Mutations in a nanobody designed against a bacterial single-stranded DNA-binding protein

The target was a single-stranded DNA-binding protein from a Saprospiraceae bacterium, or possibly one domain of it. Proteins of this family coat and protect exposed DNA strands.

Target sequence: MVSFKNKVQLIGYIGQEVQLRKLNNGTSVATISLATNNSYKKANGEVVKTTDWHTLIAWGRTAELFHELTGKGKQVAICGQLRYNTYNDKNGKPQRTTQIFVQEFLVLSPADKHSSK

The site lay mostly on the target's β-strands, where L23, V29, I57 and W59 offered nonpolar surface beside the charged R21 and R83 and the polar T27, N85 and Q99. An adjoining loop contributed N24 and N25. The binder was a 126-residue nanobody that met this site with its three CDR loops and part of its framework.

Starting binder sequence: QVQLVESGGGLVQAGGSLRLSCAASGNISNPQDVGWYRQTPGSQRELVATILAKYLDSAGNTNYVDSVKGRFTISGDNAKNTVYLQMSSLKPEDTAVYYCNLIVLDEDEDDYYFYWGQGTQVTVSS

Residues are numbered sequentially along each chain, not by an antibody scheme. All structures and outcomes came from comparing computed models, and none was measured. Every mutation was in the binder, and each candidate was built on and compared with the baseline, the best design up to that point.

1. Y112H, in CDR3, came out behind the starting design in the prediction. The tyrosine had rested against target L23, T27 and W59, hydrogen-bonded to target N25 and T27, and bonded through its backbone to target R83. With histidine, the binder could not be placed reliably. The smaller ring, lacking the hydroxyl, probably could not both cover the nonpolar surface and reach the polar partners.

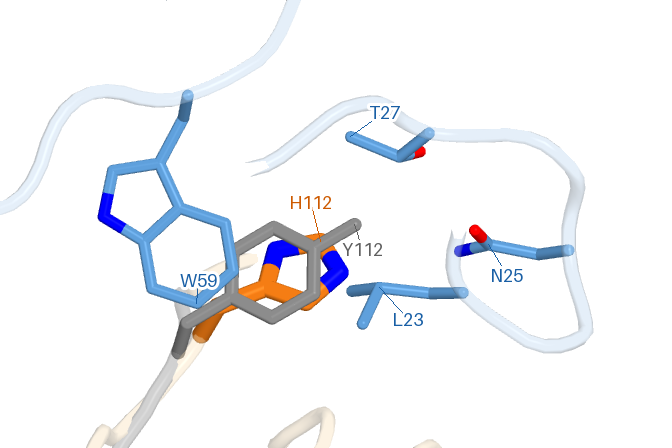
Y112H is shown near target L23, N25, T27 and W59, with the old side chain in gray, the new one in orange and target residues in blue. Each close-up shows one of several predicted models, with close polar atoms joined by dashes; the discussion ignores those that don't recur across predictions.

2. V34Y in CDR1 and L52N in CDR2 together came out ahead in the prediction. V34 had made no consistent contact, and the tyrosine only grazed target R21. Position 52 switched from target L23 to N24, a reasonable neighbor for a polar amide. Binder D33 lost its salt bridge to target R21 but gained a hydrogen bond to the backbone of target N24, while binder L47 gained a backbone bond to target Q19. The benefit could not be assigned to either mutation, and both entered the baseline.

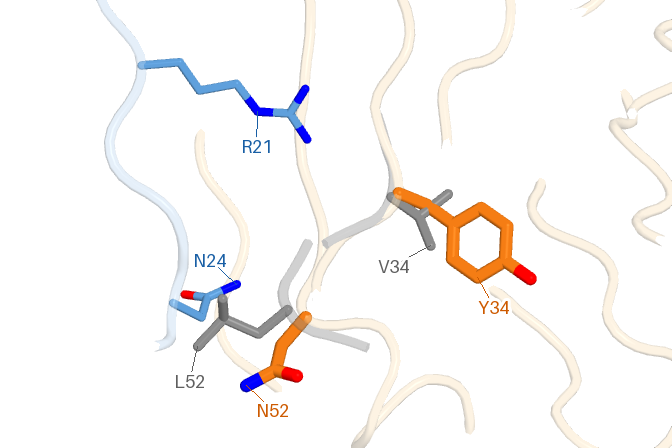
L52N and V34Y are shown with target R21 and N24, the old binder laid onto the new pose.

3. N101E, in CDR3, came out far behind in the prediction. The asparagine had hydrogen-bonded to target R21, and the glutamate variant had no dependable binding pose. An acid might seem a natural partner for arginine, but the added length or charge apparently did not suit this spot.

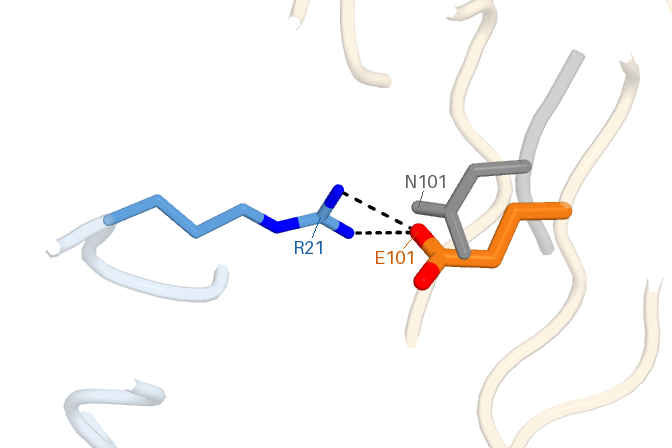
N101E is shown beside target R21.

4. With G35S in CDR1 and F114R in CDR3, the candidate came out far behind in the prediction. G35 had only brushed target R21, whereas F114 had lain against target I57 and W59 and made backbone hydrogen bonds to target N85 and Q99. No credible complex emerged. Putting a charge on that nonpolar surface was a plausible cause, although the serine may also have contributed.

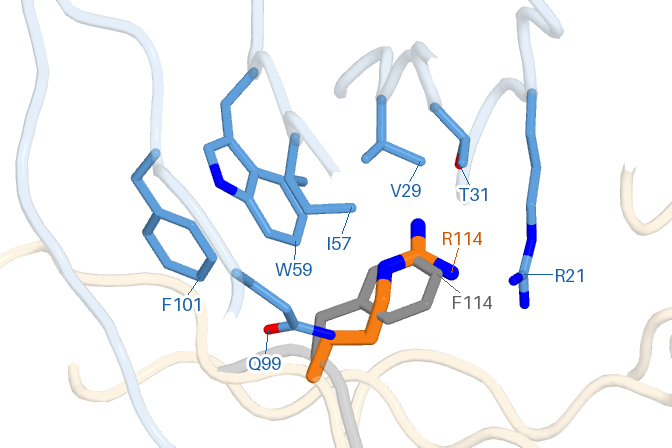
F114R is shown among target residues including V29, I57, W59 and F101, the variant laid onto the earlier design's pose.

5. Y115R, in CDR3, also came out well behind in the prediction. The tyrosine had leaned on target N85, and with arginine the binder's position became uncertain. That modest contact did not explain so large a loss.

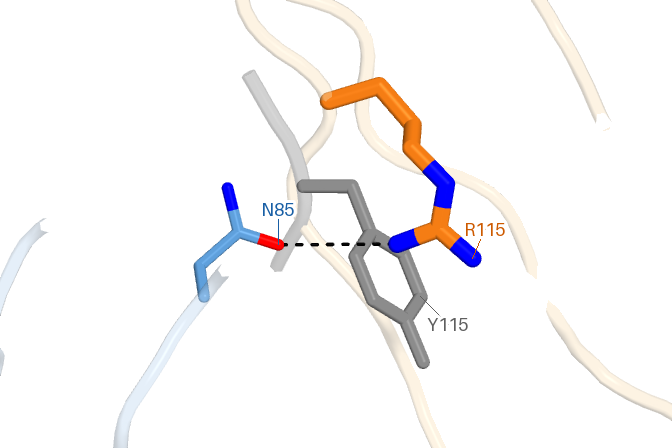
Y115R is shown next to target N85.

6. The pairing of G35P in CDR1 with N101D in CDR3 came out behind in the prediction. Proline, like glycine, made only slight contact with target R21, but aspartate lost the asparagine's hydrogen bond to it and found no stable partner. The binder shifted, regaining the salt bridge from its D33 to target R21 while losing the bonds from its Y37 to R21 and its L47 to target Q19. Neither acid tried at position 101 had improved on asparagine, which suggested a preference for the neutral amide, though proline could share the blame here.

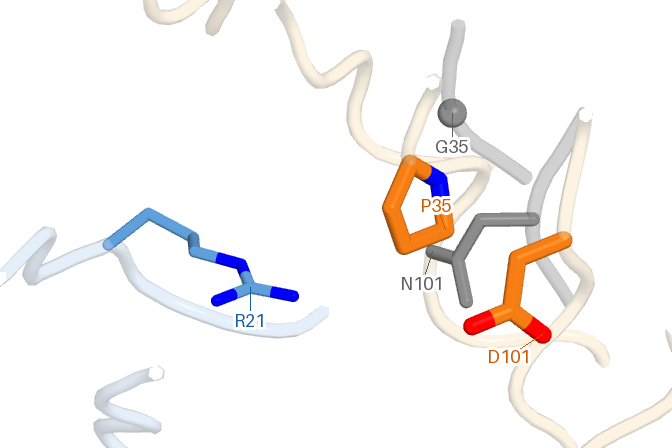
N101D and G35P are shown around target R21.

7. N52G, in CDR2, came out ahead in the prediction. The asparagine had sat against target N24, which glycine hardly reached. However, binder Y55 now settled against N24, and binder N61 formed a hydrogen bond to it. Removing the side chain may have provided the room or flexibility for these residues to approach the target loop. G52 was carried into the baseline.

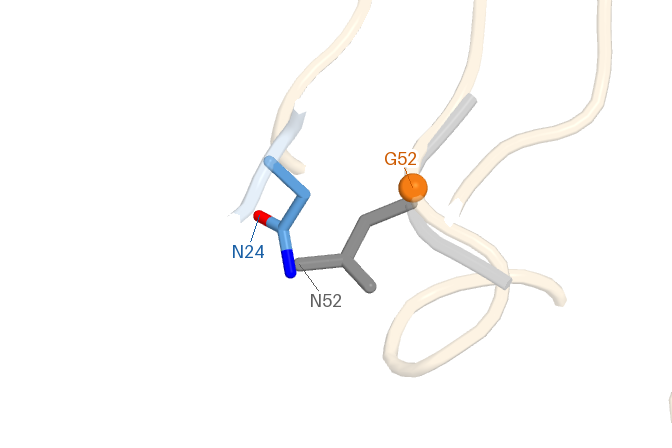
N52G is shown beside target N24.

8. Combining F114H and Y115L in CDR3 gave a candidate that came out far behind in the prediction. F114 had covered target V29, I57, W59 and F101, and Y115 had contacted target N85. The variant could not be positioned with confidence. Histidine, like arginine earlier, was more polar than phenylalanine and probably a poor match for this patch, but the leucine's effect could not be separated.

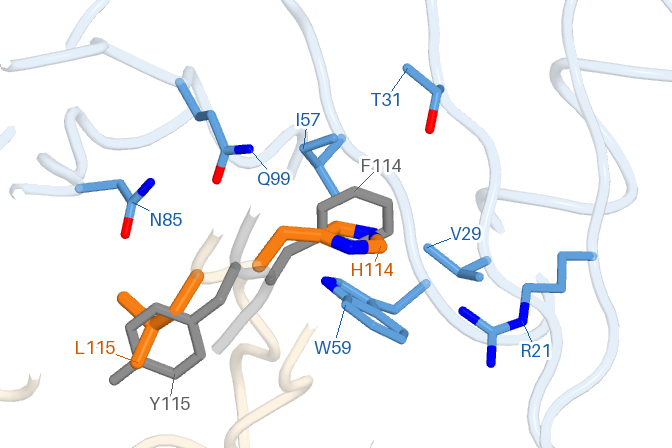
F114H and Y115L are shown with target residues including V29, I57, W59 and N85.

9. Y115R, this time on the baseline containing G52, came out far behind in the prediction. The tyrosine had again rested on target N85, and the arginine variant again lacked a reliable pose. The change in CDR2 had not made this mutation tolerable.

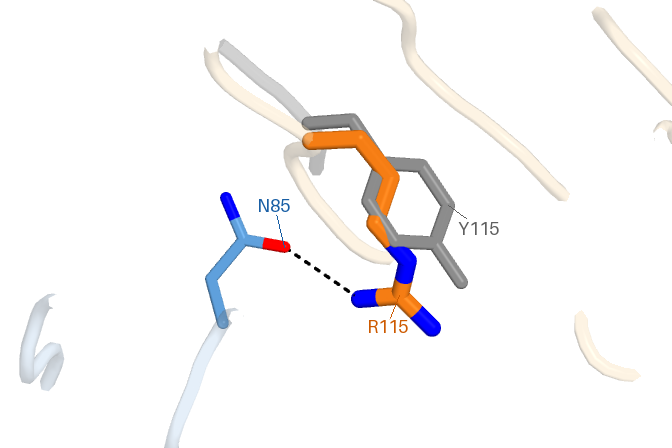
Y115R is shown with target N85.

10. I103D and Y112R, both in CDR3, together came out far behind in the prediction. I103 had contacted target L23 and W59, while Y112 had lain against W59 and hydrogen-bonded to target N25 and T27. No convincing pose remained. Both mutations put charges where uncharged side chains had covered the tryptophan, so either might have disrupted the interface.

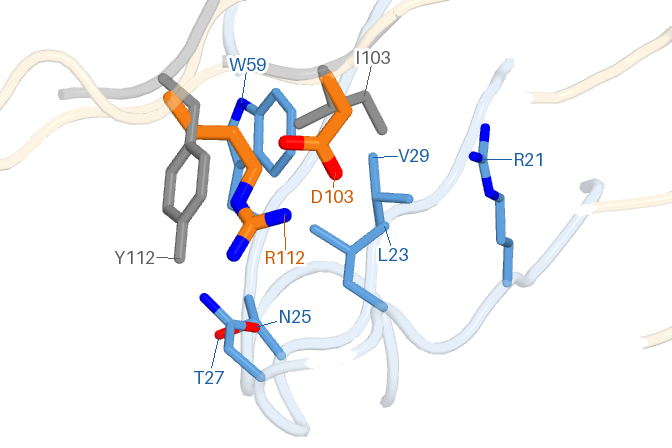
Y112R and I103D are shown near target L23, N25, T27 and W59, the variant laid onto the earlier design's pose.

11. V104T and Y115R, both in CDR3, together came out ahead in the prediction. Neither valine nor threonine at position 104 made lasting contact with the target, and R115 only skimmed target N85, where tyrosine had packed more closely. Because Y115R alone had done badly on this same baseline, V104T made the difference in the presence of arginine. The contacts did not show why, although an effect on the shape of CDR3 was possible. V104T was not tested alone, and both mutations joined the baseline.

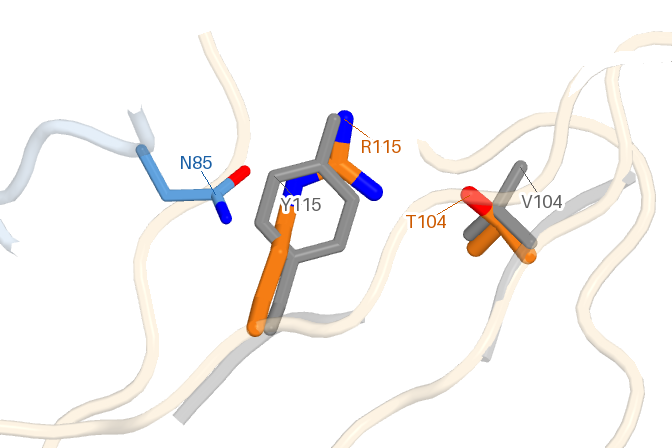
Y115R and V104T are shown with target N85.

12. G52L in CDR2 and R115Y in CDR3, which restored two starting residues, came out far behind in the prediction. Leucine returned to target L23 and tyrosine to target N85, and binder P31 and Q32 regained backbone bonds to target N24. In exchange, hydrogen bonds were lost from binder Q32, D33 and Y34 to target N25, N24 and R21, respectively. Closer packing at the mutated positions thus did not make a better design. Leucine may have altered how CDR1 met the target loop, but neither reversal was isolated.

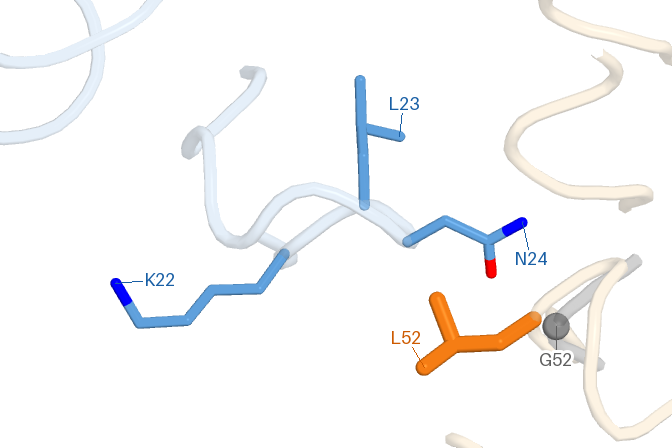
G52L is shown near target K22, L23 and N24.

13. The candidate carrying K54N in CDR2 and I103T in CDR3 came out well behind in the prediction. K54 had been in marginal contact with target N24, while I103 had nestled against target L23 and W59. The binder no longer took up a trustworthy position. The smaller, more polar threonine probably covered those residues poorly, though a role for K54N could not be excluded.

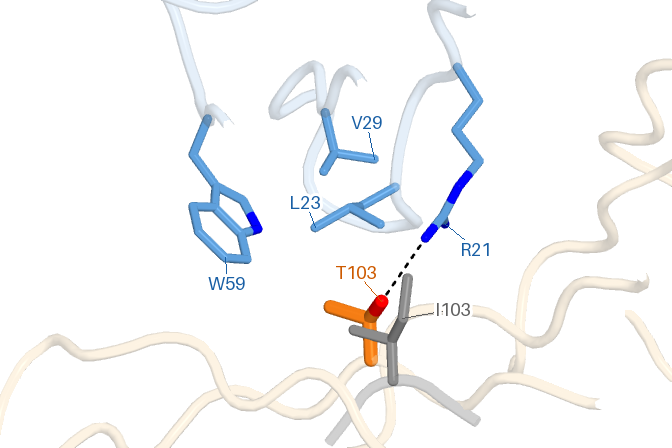
I103T is shown with target R21, L23, V29 and W59.

14. D33Q in CDR1 with Y113I in CDR3 came out far behind in the prediction. D33 had lain against target L23 and N24 and hydrogen-bonded to the backbone of N24, whereas Y113 had scarcely reached target R83. The variant's pose was unresolved. Glutamine, longer and neutral, may have failed to reproduce the backbone bond, or isoleucine may have disturbed CDR3 between Y112 and F114.

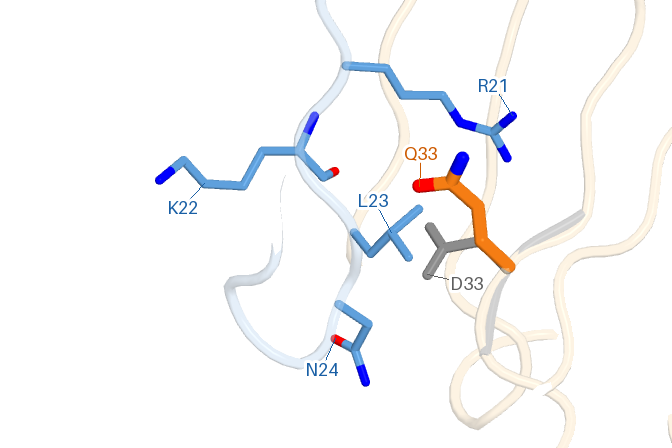
D33Q is shown near target R21, K22, L23 and N24, the variant laid onto the earlier design's pose.

15. D33V in CDR1 and I103M in CDR3 together came out far behind in the prediction. D33 had bonded to the backbone of target N24, and I103 had rested on target L23 and W59. Again no dependable complex was obtained. Valine's side chain could not form that bond, and methionine, though nonpolar, lacked isoleucine's compact, branched shape. Either could have been responsible.

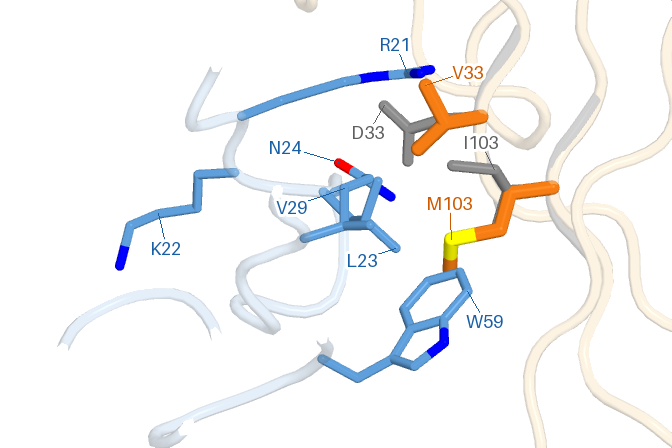
I103M and D33V are shown with target residues including L23, N24, V29 and W59, the variant laid onto the earlier design's pose.

The best design overall was candidate 11, which differed from the start by V34Y, L52G, V104T and Y115R. It came out far ahead of the starting design in the prediction, and its interface was modelled with moderate confidence.

Final binder sequence: QVQLVESGGGLVQAGGSLRLSCAASGNISNPQDYGWYRQTPGSQRELVATIGAKYLDSAGNTNYVDSVKGRFTISGDNAKNTVYLQMSSLKPEDTAVYYCNLITLDEDEDDYYFRWGQGTQVTVSS

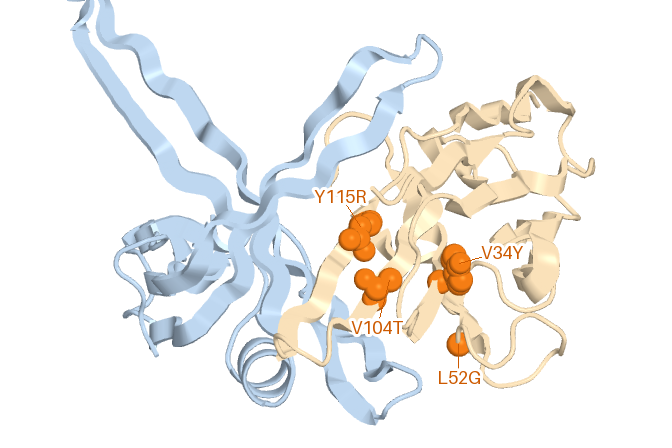
The final complex is shown with the target in pale blue, the binder in pale orange and the side chains that differ from the start as orange spheres.

Against this target, the predictions favored nonpolar and aromatic CDR3 side chains around target W59. Binder I103 contacted target L23 and W59, F114 covered V29, I57 and W59, and Y112 combined packing on W59 with hydrogen bonds to N25 and T27. Every candidate that replaced one of these lost ground, although only Y112 was changed alone.

At the polar edge, the predictions favored a neutral asparagine at binder position 101 for target R21 and, less certainly, aspartate at 33 for the backbone of target N24. Glycine was preferred at 52, apparently letting binder Y55 and N61 engage N24. Framework residues Y37, Q44, L47 and Q118 extended the modelled interface but were never varied. The changes the predictions argued against were charged or more polar replacements over the W59 patch, an acid at binder position 101 and, at 115, arginine without threonine at 104.